# Substitutions in an antibody Fv modelled against a bacterial alpha/beta hydrolase

The target was a bacterial alpha/beta hydrolase, possibly just one domain of it.

Target sequence: MENIKLISKGITCSAWYIPATTDKYMNSRGRPCVVMANGFGGTKDTGLLNFAEPLSKAGFDTFIFDYRGFGESGGFPRQNVSYKNQREDYHAAIAAVRSLPNIDRNRIALWGTS

Starting Fv, with heavy chain (HC) and light chain (LC) each numbered sequentially: VH: QVQLQESGPGLVKPSETLSLTCTVSGGSISSSSDEWGWIRQPPGKGLEWIGSIYGDGSTDYNPSLKSRVTISVDTSKNQFSLKMNSMTAADTAVYYCARADVLVERTTDKIFLFALIYWGQGTLVTVSS VL: QSALTQPPSVSGAPGQRVAISCTGSSAYIGDDNNVHWYQQLPRTAPKLLIYGSSNRPSGVPDRFSGSQSGTSASLVITGLQPEDEADYFCQSWGSYDDLGVFGTGTKVTVL

Here is the predicted structure of the unmutated complex.
């Protein structure tokens, strides 16, 4: 598990990158990746690892982040749910994942309700 | 190499609508993750961010301009556009389109940043009374 | 009133050091904010010079450096060259209003 800093709209957000433990789905472009954040005011340390571990064993990279205003991510106001801000944070997370080595830019899936 | 080019009228009458298009070449407007922006600069003055759009059509606007600005994307033409209503002399400026891209710092932590890396040449828009 | 304030101008002779400040409230230049710097040569589009407060893109000479402390960011040019005569802008995003803001701009004059 790697600690990542993700800058969304100039604000530092906290993320975890968990490579797959197998290359089962590796191709010439890389492995597939699942991007995750908790909805409804949750944070990445409130159970998302329970989903990331089975995915990593199955051959998927995972990228788990805190939205602005939540958890270890910066931004204000704290704990304010904003659909617009959270969509922007997902855009930043997807763009970051697309720049990682060994990730297939064509096989990125989003987790959750958004 | 990605290149951006603004097109549209150089002259707009007061109270009319400005319509500009940015054509992207050497790359494509990708799906949901890339950010495409409009920035303006009044003659002899500073830069002002107008707004941005993503490939999925979601937008983000400068609050001071939001009531009269619309940004749209046409992925099939590889273009994005700016409409600004109710133009006044204060809106006379050079208008730039730009693209944010990812920059990675790999010192102690992997840090993913986004900055406006690709800029068009700019087009002067004059609002003539 | 701009959220990011820069001195209107600075000047130096060739070879000298100049510094450009960018100051704002903690909402725009705080512990969680990141500041970019753009160089605008006469009659050209802006060019990214410094990103994430202190990093140089490929092709930017090492005489350009950036730093951030408290509610202030700084761009420093050492060994000032005639081609450095340009306008310089800082940029960040507001923590509360989701507003992308450029600084008021600084003209560097090489004497």

All structures and effects on binding here were computational predictions, and none was measured.

## Step 1: LC Trp93→Lys

For binding to the target, LC Trp93→Lys was predicted to be very harmful. The tryptophan, in CDR-L3, had rested against the target's loop residues Lys9 and Gly10. With lysine there, the model could not place the antibody reliably, leaving no new contacts to inspect. Plausibly, a broad ring made a good surface for the hydrocarbon part of Lys9, whereas lysine removed that surface and brought a like charge nearby. The starting design was kept.

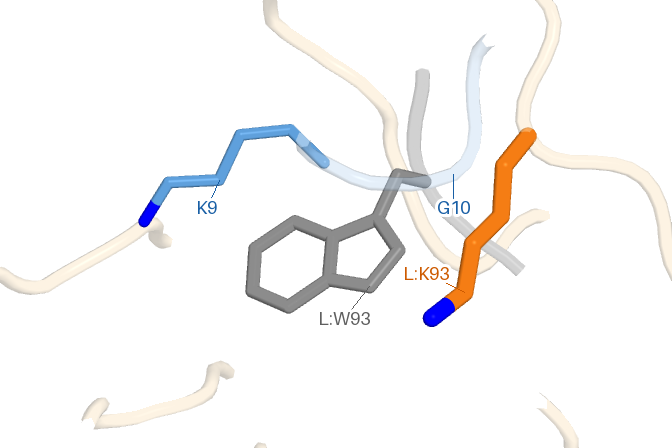
LC Trp93→Lys beside target Lys9 and Gly10, with the old side chain in gray, the new one in orange and the target's residues in blue. Only one of the repeated predictions is pictured each time, with dashes for its possible hydrogen bonds; only those that persist from model to model count as bonds in the text.

## Step 2: HC Lys110→Phe

According to the prediction, the HC Lys110→Phe variant bound the target worse than the starting design. This CDR-H3 lysine had formed a salt bridge with target Glu2, while its backbone hydrogen-bonded to that of target Lys5. Phenylalanine could not make the salt bridge, but the variant gave no trustworthy binding arrangement, so the cause of the loss remained unclear. It was dropped.

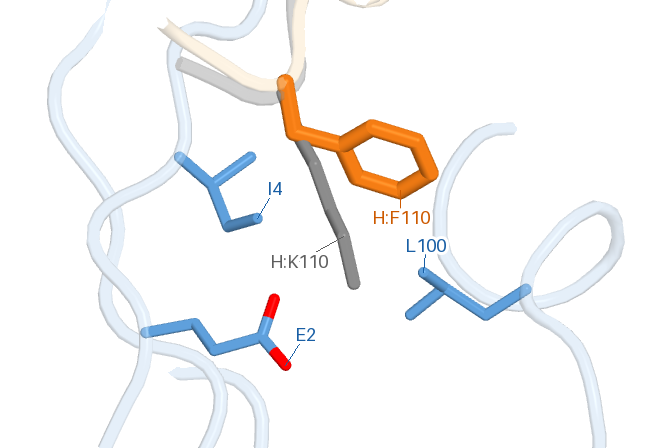
HC Lys110→Phe with target Glu2, Ile4 and Leu100.

## Step 3: HC Lys110→Ile / LC Tyr96→Phe

With HC Lys110→Ile / LC Tyr96→Phe, the antibody was expected to bind more tightly. HC Ile110 gave up the salt bridge to target Glu2, kept the backbone bond to Lys5 and settled against Ile4. In CDR-L3, Phe96 touched target Phe76 as the tyrosine had. Elsewhere, HC Ser32 and Ser58 lost their hydrogen bonds to target His91.

Isoleucine favors extended strands and would be a natural neighbor for target Ile4, but neither substitution was tested alone, so neither could take the credit. Both were carried forward.

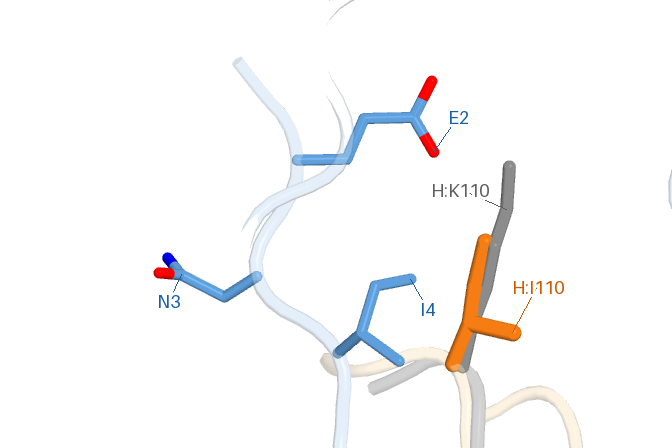
HC Lys110→Ile with target Glu2, Asn3 and Ile4.

## Step 4: HC Tyr54→His

Upon HC Tyr54→His, the complex was predicted to form more readily. The tyrosine, in CDR-H2, had leaned on His91 in the target's helix. Histidine preserved that contact and added a hydrogen bond to target Glu88. A compact ring that can donate or accept hydrogen bonds may have suited this polar patch better.

The surroundings shifted too. HC Ser32 regained its backbone bond to target His91, and HC Val102 reached Ser99. HC Glu35 moved near the like-charged target Glu88, while LC Asp98 moved away from it and lost a salt bridge with Lys84. HC His54 joined the best design so far.

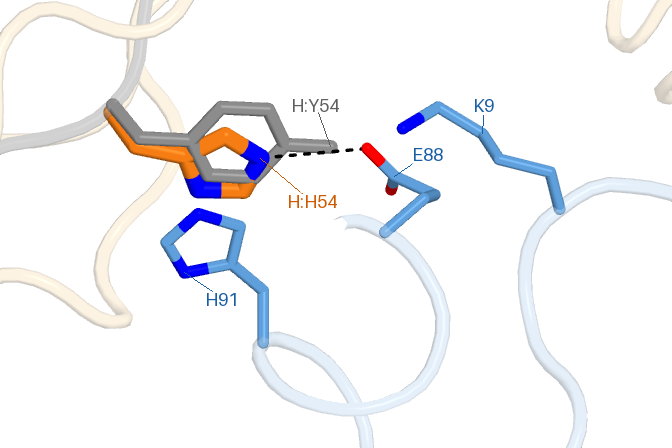
HC Tyr54→His with target Lys9, Glu88 and His91.

## Step 5: HC Ser32→Leu

With HC Ser32→Leu in place, predicted binding stayed about level. The CDR-H1 serine had hydrogen-bonded to target His91 through its backbone, and leucine lay against that histidine instead. The exchange of a polar contact for a nonpolar one apparently came out even, and serine was retained.

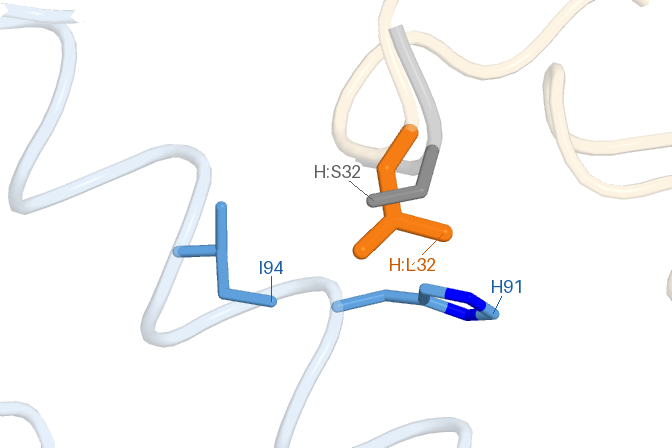
HC Ser32→Leu with target His91 and Ile94.

## Step 6: HC Leu113→Phe

For binding to the target, HC Leu113→Phe was computed to be beneficial. Both side chains at this CDR-H3 position contacted Ile7 on the target's strand, and HC Asp109 now also touched target Asn3. The larger ring may have covered Ile7 more fully or steadied the loop along the strand, though the contacts did not distinguish these explanations. The substitution was carried forward.

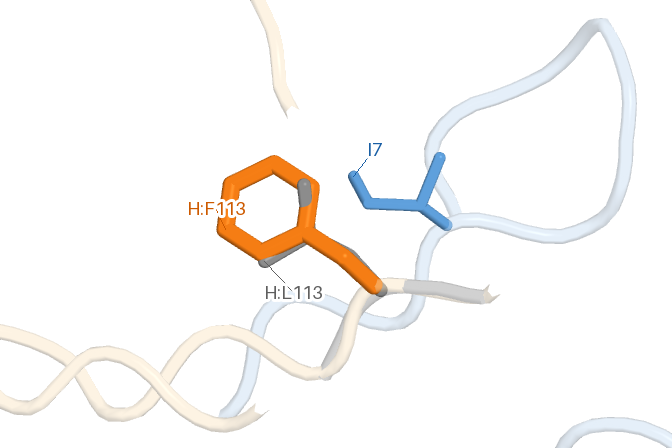
HC Leu113→Phe with target Ile7.

## Step 7: HC Phe112→Ile

According to the prediction, the HC Phe112→Ile variant bound worse than the best design so far. The CDR-H3 phenylalanine had bridged the target's strand and helix, touching Ile4, Ala96 and, just beyond the helix, Leu100. Isoleucine kept Ile4, Ala96 and the backbone bonds to Lys5 and Ile7, and picked up Leu6, but no longer reached Leu100.

Nearby, HC Asp109 lost contact with target Asn3, and HC Ile110 with Glu2. Hydrophobicity alone seemed insufficient in a groove that called for the reach of a ring. Phenylalanine stayed.

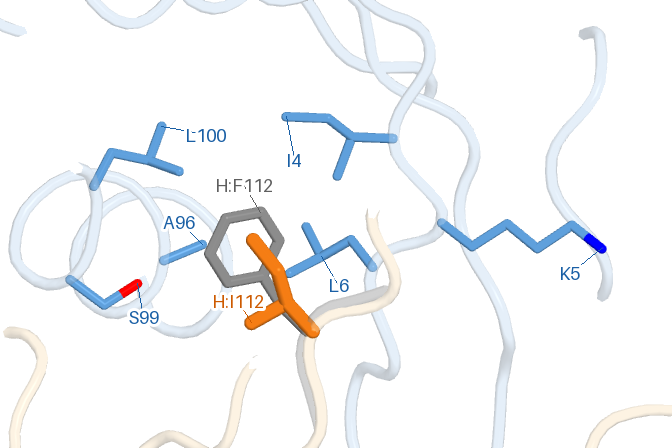
HC Phe112→Ile with target Ile4, Lys5, Leu6, Ala96, Ser99 and Leu100.

## Step 8: HC Ile111→Gln

With HC Ile111→Gln, the antibody was expected to bind less tightly. This CDR-H3 isoleucine had lain across target Lys5 and Ile7, whose side chains point from the same face of the strand. Glutamine held on to Lys5 alone, and a new contact between LC Asp32 and target Ile11 did not compensate. A polar amide was probably a poorer partner for Ile7 than a branched hydrocarbon, and isoleucine was kept.

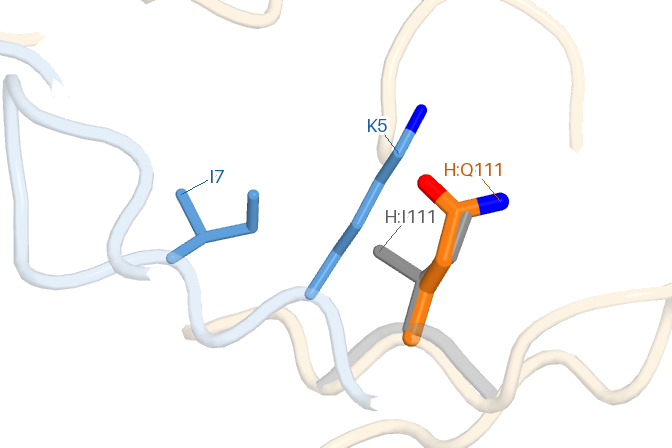
HC Ile111→Gln with target Lys5 and Ile7.

## Step 9: HC Ile110→Asn

Upon HC Ile110→Asn, the modelled complex formed about as readily as before. In the best design so far, the isoleucine touched target Glu2 and Ile4 and made backbone bonds with Asn3 and Lys5. Asparagine preserved only the bond to Lys5, and LC Asp32 lost a backbone bond to target Thr12. That so much could go at no clear cost suggested that these contacts contributed little, a reason for caution in crediting isoleucine for step 3. Asparagine was not adopted.

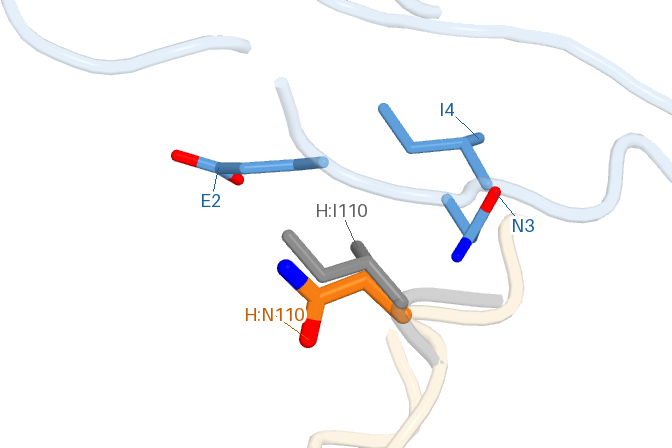
HC Ile110→Asn with target Glu2, Asn3 and Ile4.

## Step 10: HC Ser33→Phe

With HC Ser33→Phe in place, computed binding was essentially unchanged. The CDR-H1 serine had sat against Ile94 and Ala95 on the target's helix, whereas phenylalanine touched His91 and Ile94. The extra bulk seemed merely to shift the contact along the helix, so serine remained.

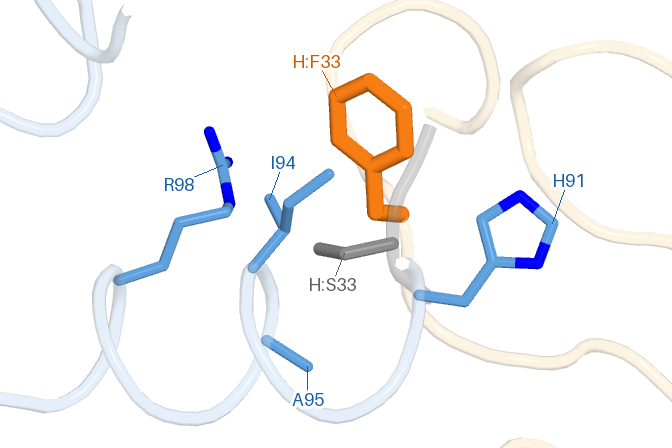
HC Ser33→Phe with target His91, Ile94, Ala95 and Arg98.

## Step 11: HC Asp109→Glu / HC Phe114→Leu

For binding to the target, HC Asp109→Glu / HC Phe114→Leu was predicted to be harmful. Both positions lay in CDR-H3. Asp109 had touched target Asn3, while the longer glutamate formed a salt bridge with Lys5. Phe114 had nestled among target Leu6, Ile7, Ala92 and Ala95, but leucine only grazed Ile7 and Ala95. HC Ile110 also lost its backbone bond to target Asn3.

An underfilled hydrophobic pocket was a plausible cause, although the paired substitutions could not be separated. Neither was kept.

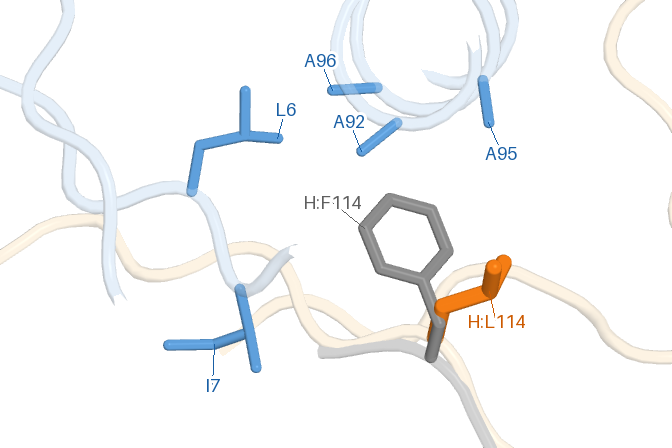
HC Phe114→Leu with target Leu6, Ile7, Ala92, Ala95 and Ala96.

## Step 12: HC Ile110→Tyr

According to the prediction, the HC Ile110→Tyr variant bound much like the best design so far. Tyrosine reproduced isoleucine's contacts with target Glu2 and Ile4 and its backbone bonds with Asn3 and Lys5. An aromatic ring therefore fitted here, at least in this background, which argued against bulk alone explaining step 2. Isoleucine stayed.

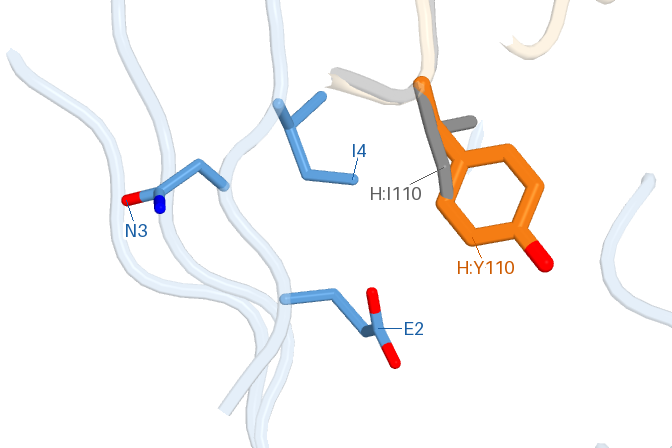
HC Ile110→Tyr with target Glu2, Asn3 and Ile4.

## Step 13: HC Asp60→Gln

With HC Asp60→Gln, the antibody was expected to bind about as tightly. The CDR-H2 aspartate had formed a salt bridge with target Lys84, while glutamine only brushed Lys9, Lys84 and Glu88. Exposed salt bridges often gain little over solvation by water, which may be why this one seemed dispensable. Aspartate was retained.

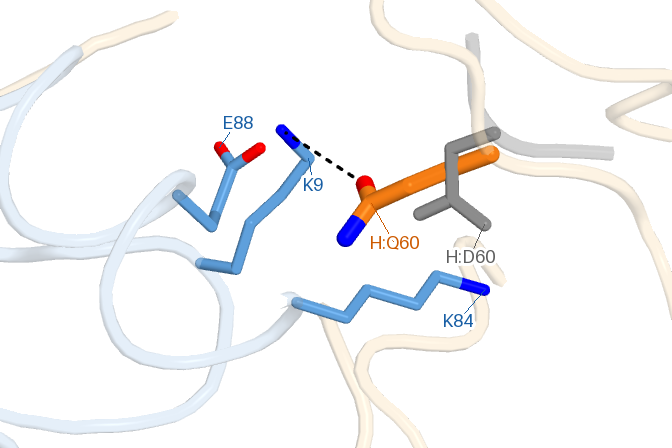
HC Asp60→Gln with target Lys9, Lys84 and Glu88.

## Step 14: HC His54→Tyr / HC Ile110→Tyr

Upon HC His54→Tyr / HC Ile110→Tyr, the complex was predicted to form less readily. By this stage, HC His54 both touched and hydrogen-bonded to target His91. Tyrosine kept the touch but bonded to Lys9 and Glu88 instead. HC Tyr110 retained the backbone bonds and the contact with target Ile4, but lost Glu2. LC Asp98 lost its bond to the backbone of target Gly10 and approached the like-charged Glu88.

Since HC Tyr110 alone had been neutral, the reversion at HC 54 was the likelier cause, in agreement with step 4. Tyrosine's new hydrogen bonds were evidently no guarantee of a better fit, and the pair was dropped.

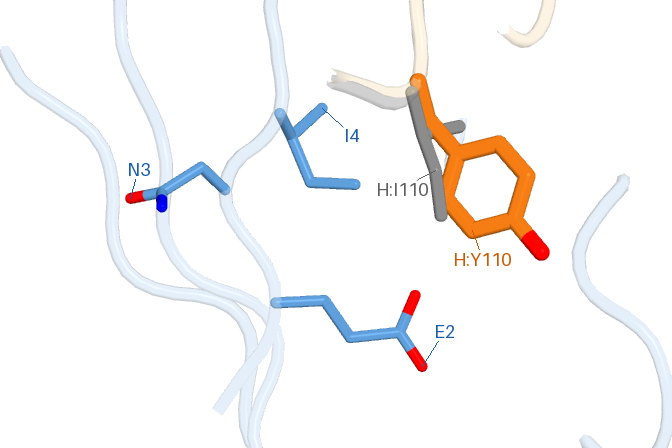
HC Ile110→Tyr with target Glu2, Asn3 and Ile4.

## The best design and what the target favored

The best design came from step 6 and carried HC Tyr54→His / HC Lys110→Ile / HC Leu113→Phe / LC Tyr96→Phe. It was predicted to bind far better than the start, with a confidently modelled interface.

Its sequence: VH: QVQLQESGPGLVKPSETLSLTCTVSGGSISSSSDEWGWIRQPPGKGLEWIGSIHGDGSTDYNPSLKSRVTISVDTSKNQFSLKMNSMTAADTAVYYCARADVLVERTTDIIFFFALIYWGQGTLVTVSS VL: QSALTQPPSVSGAPGQRVAISCTGSSAYIGDDNNVHWYQQLPRTAPKLLIYGSSNRPSGVPDRFSGSQSGTSASLVITGLQPEDEADYFCQSWGSFDDLGVFGTGTKVTVL

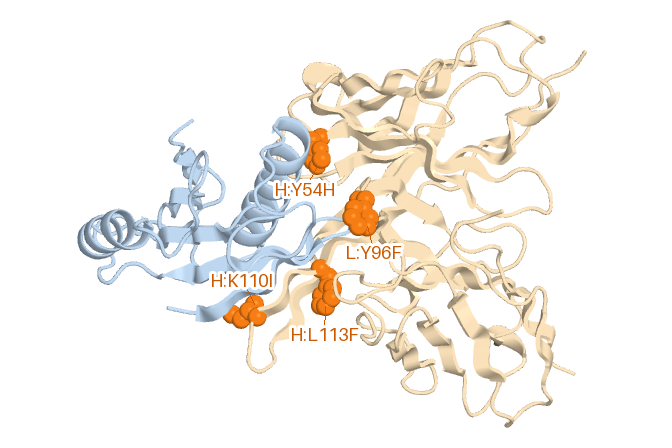
The whole final complex, with the target in pale blue, the antibody in pale orange and the side chains that differ from the start as orange spheres.

The predictions favored a CDR-H3 that paired its backbone with the target's strand from Asn3 to Ile7 and supplied hydrophobic side chains at HC 111 to 114. Isoleucine at 111 and phenylalanine at 113 covered target Ile7, while phenylalanines at 112 and, less certainly, 114 filled the groove between strand and helix. Outside that loop, they favored histidine at HC 54 beside target His91, and tryptophan at LC 93 against target Lys9.

HC 32, 33 and 60 tolerated the substitutions tried, and HC 110 accepted isoleucine, asparagine or tyrosine, although phenylalanine fared poorly in the starting background. The predictions argued against shrinking the rings in the groove, putting a polar side chain at HC 111, or placing a positive charge at LC 93 next to target Lys9.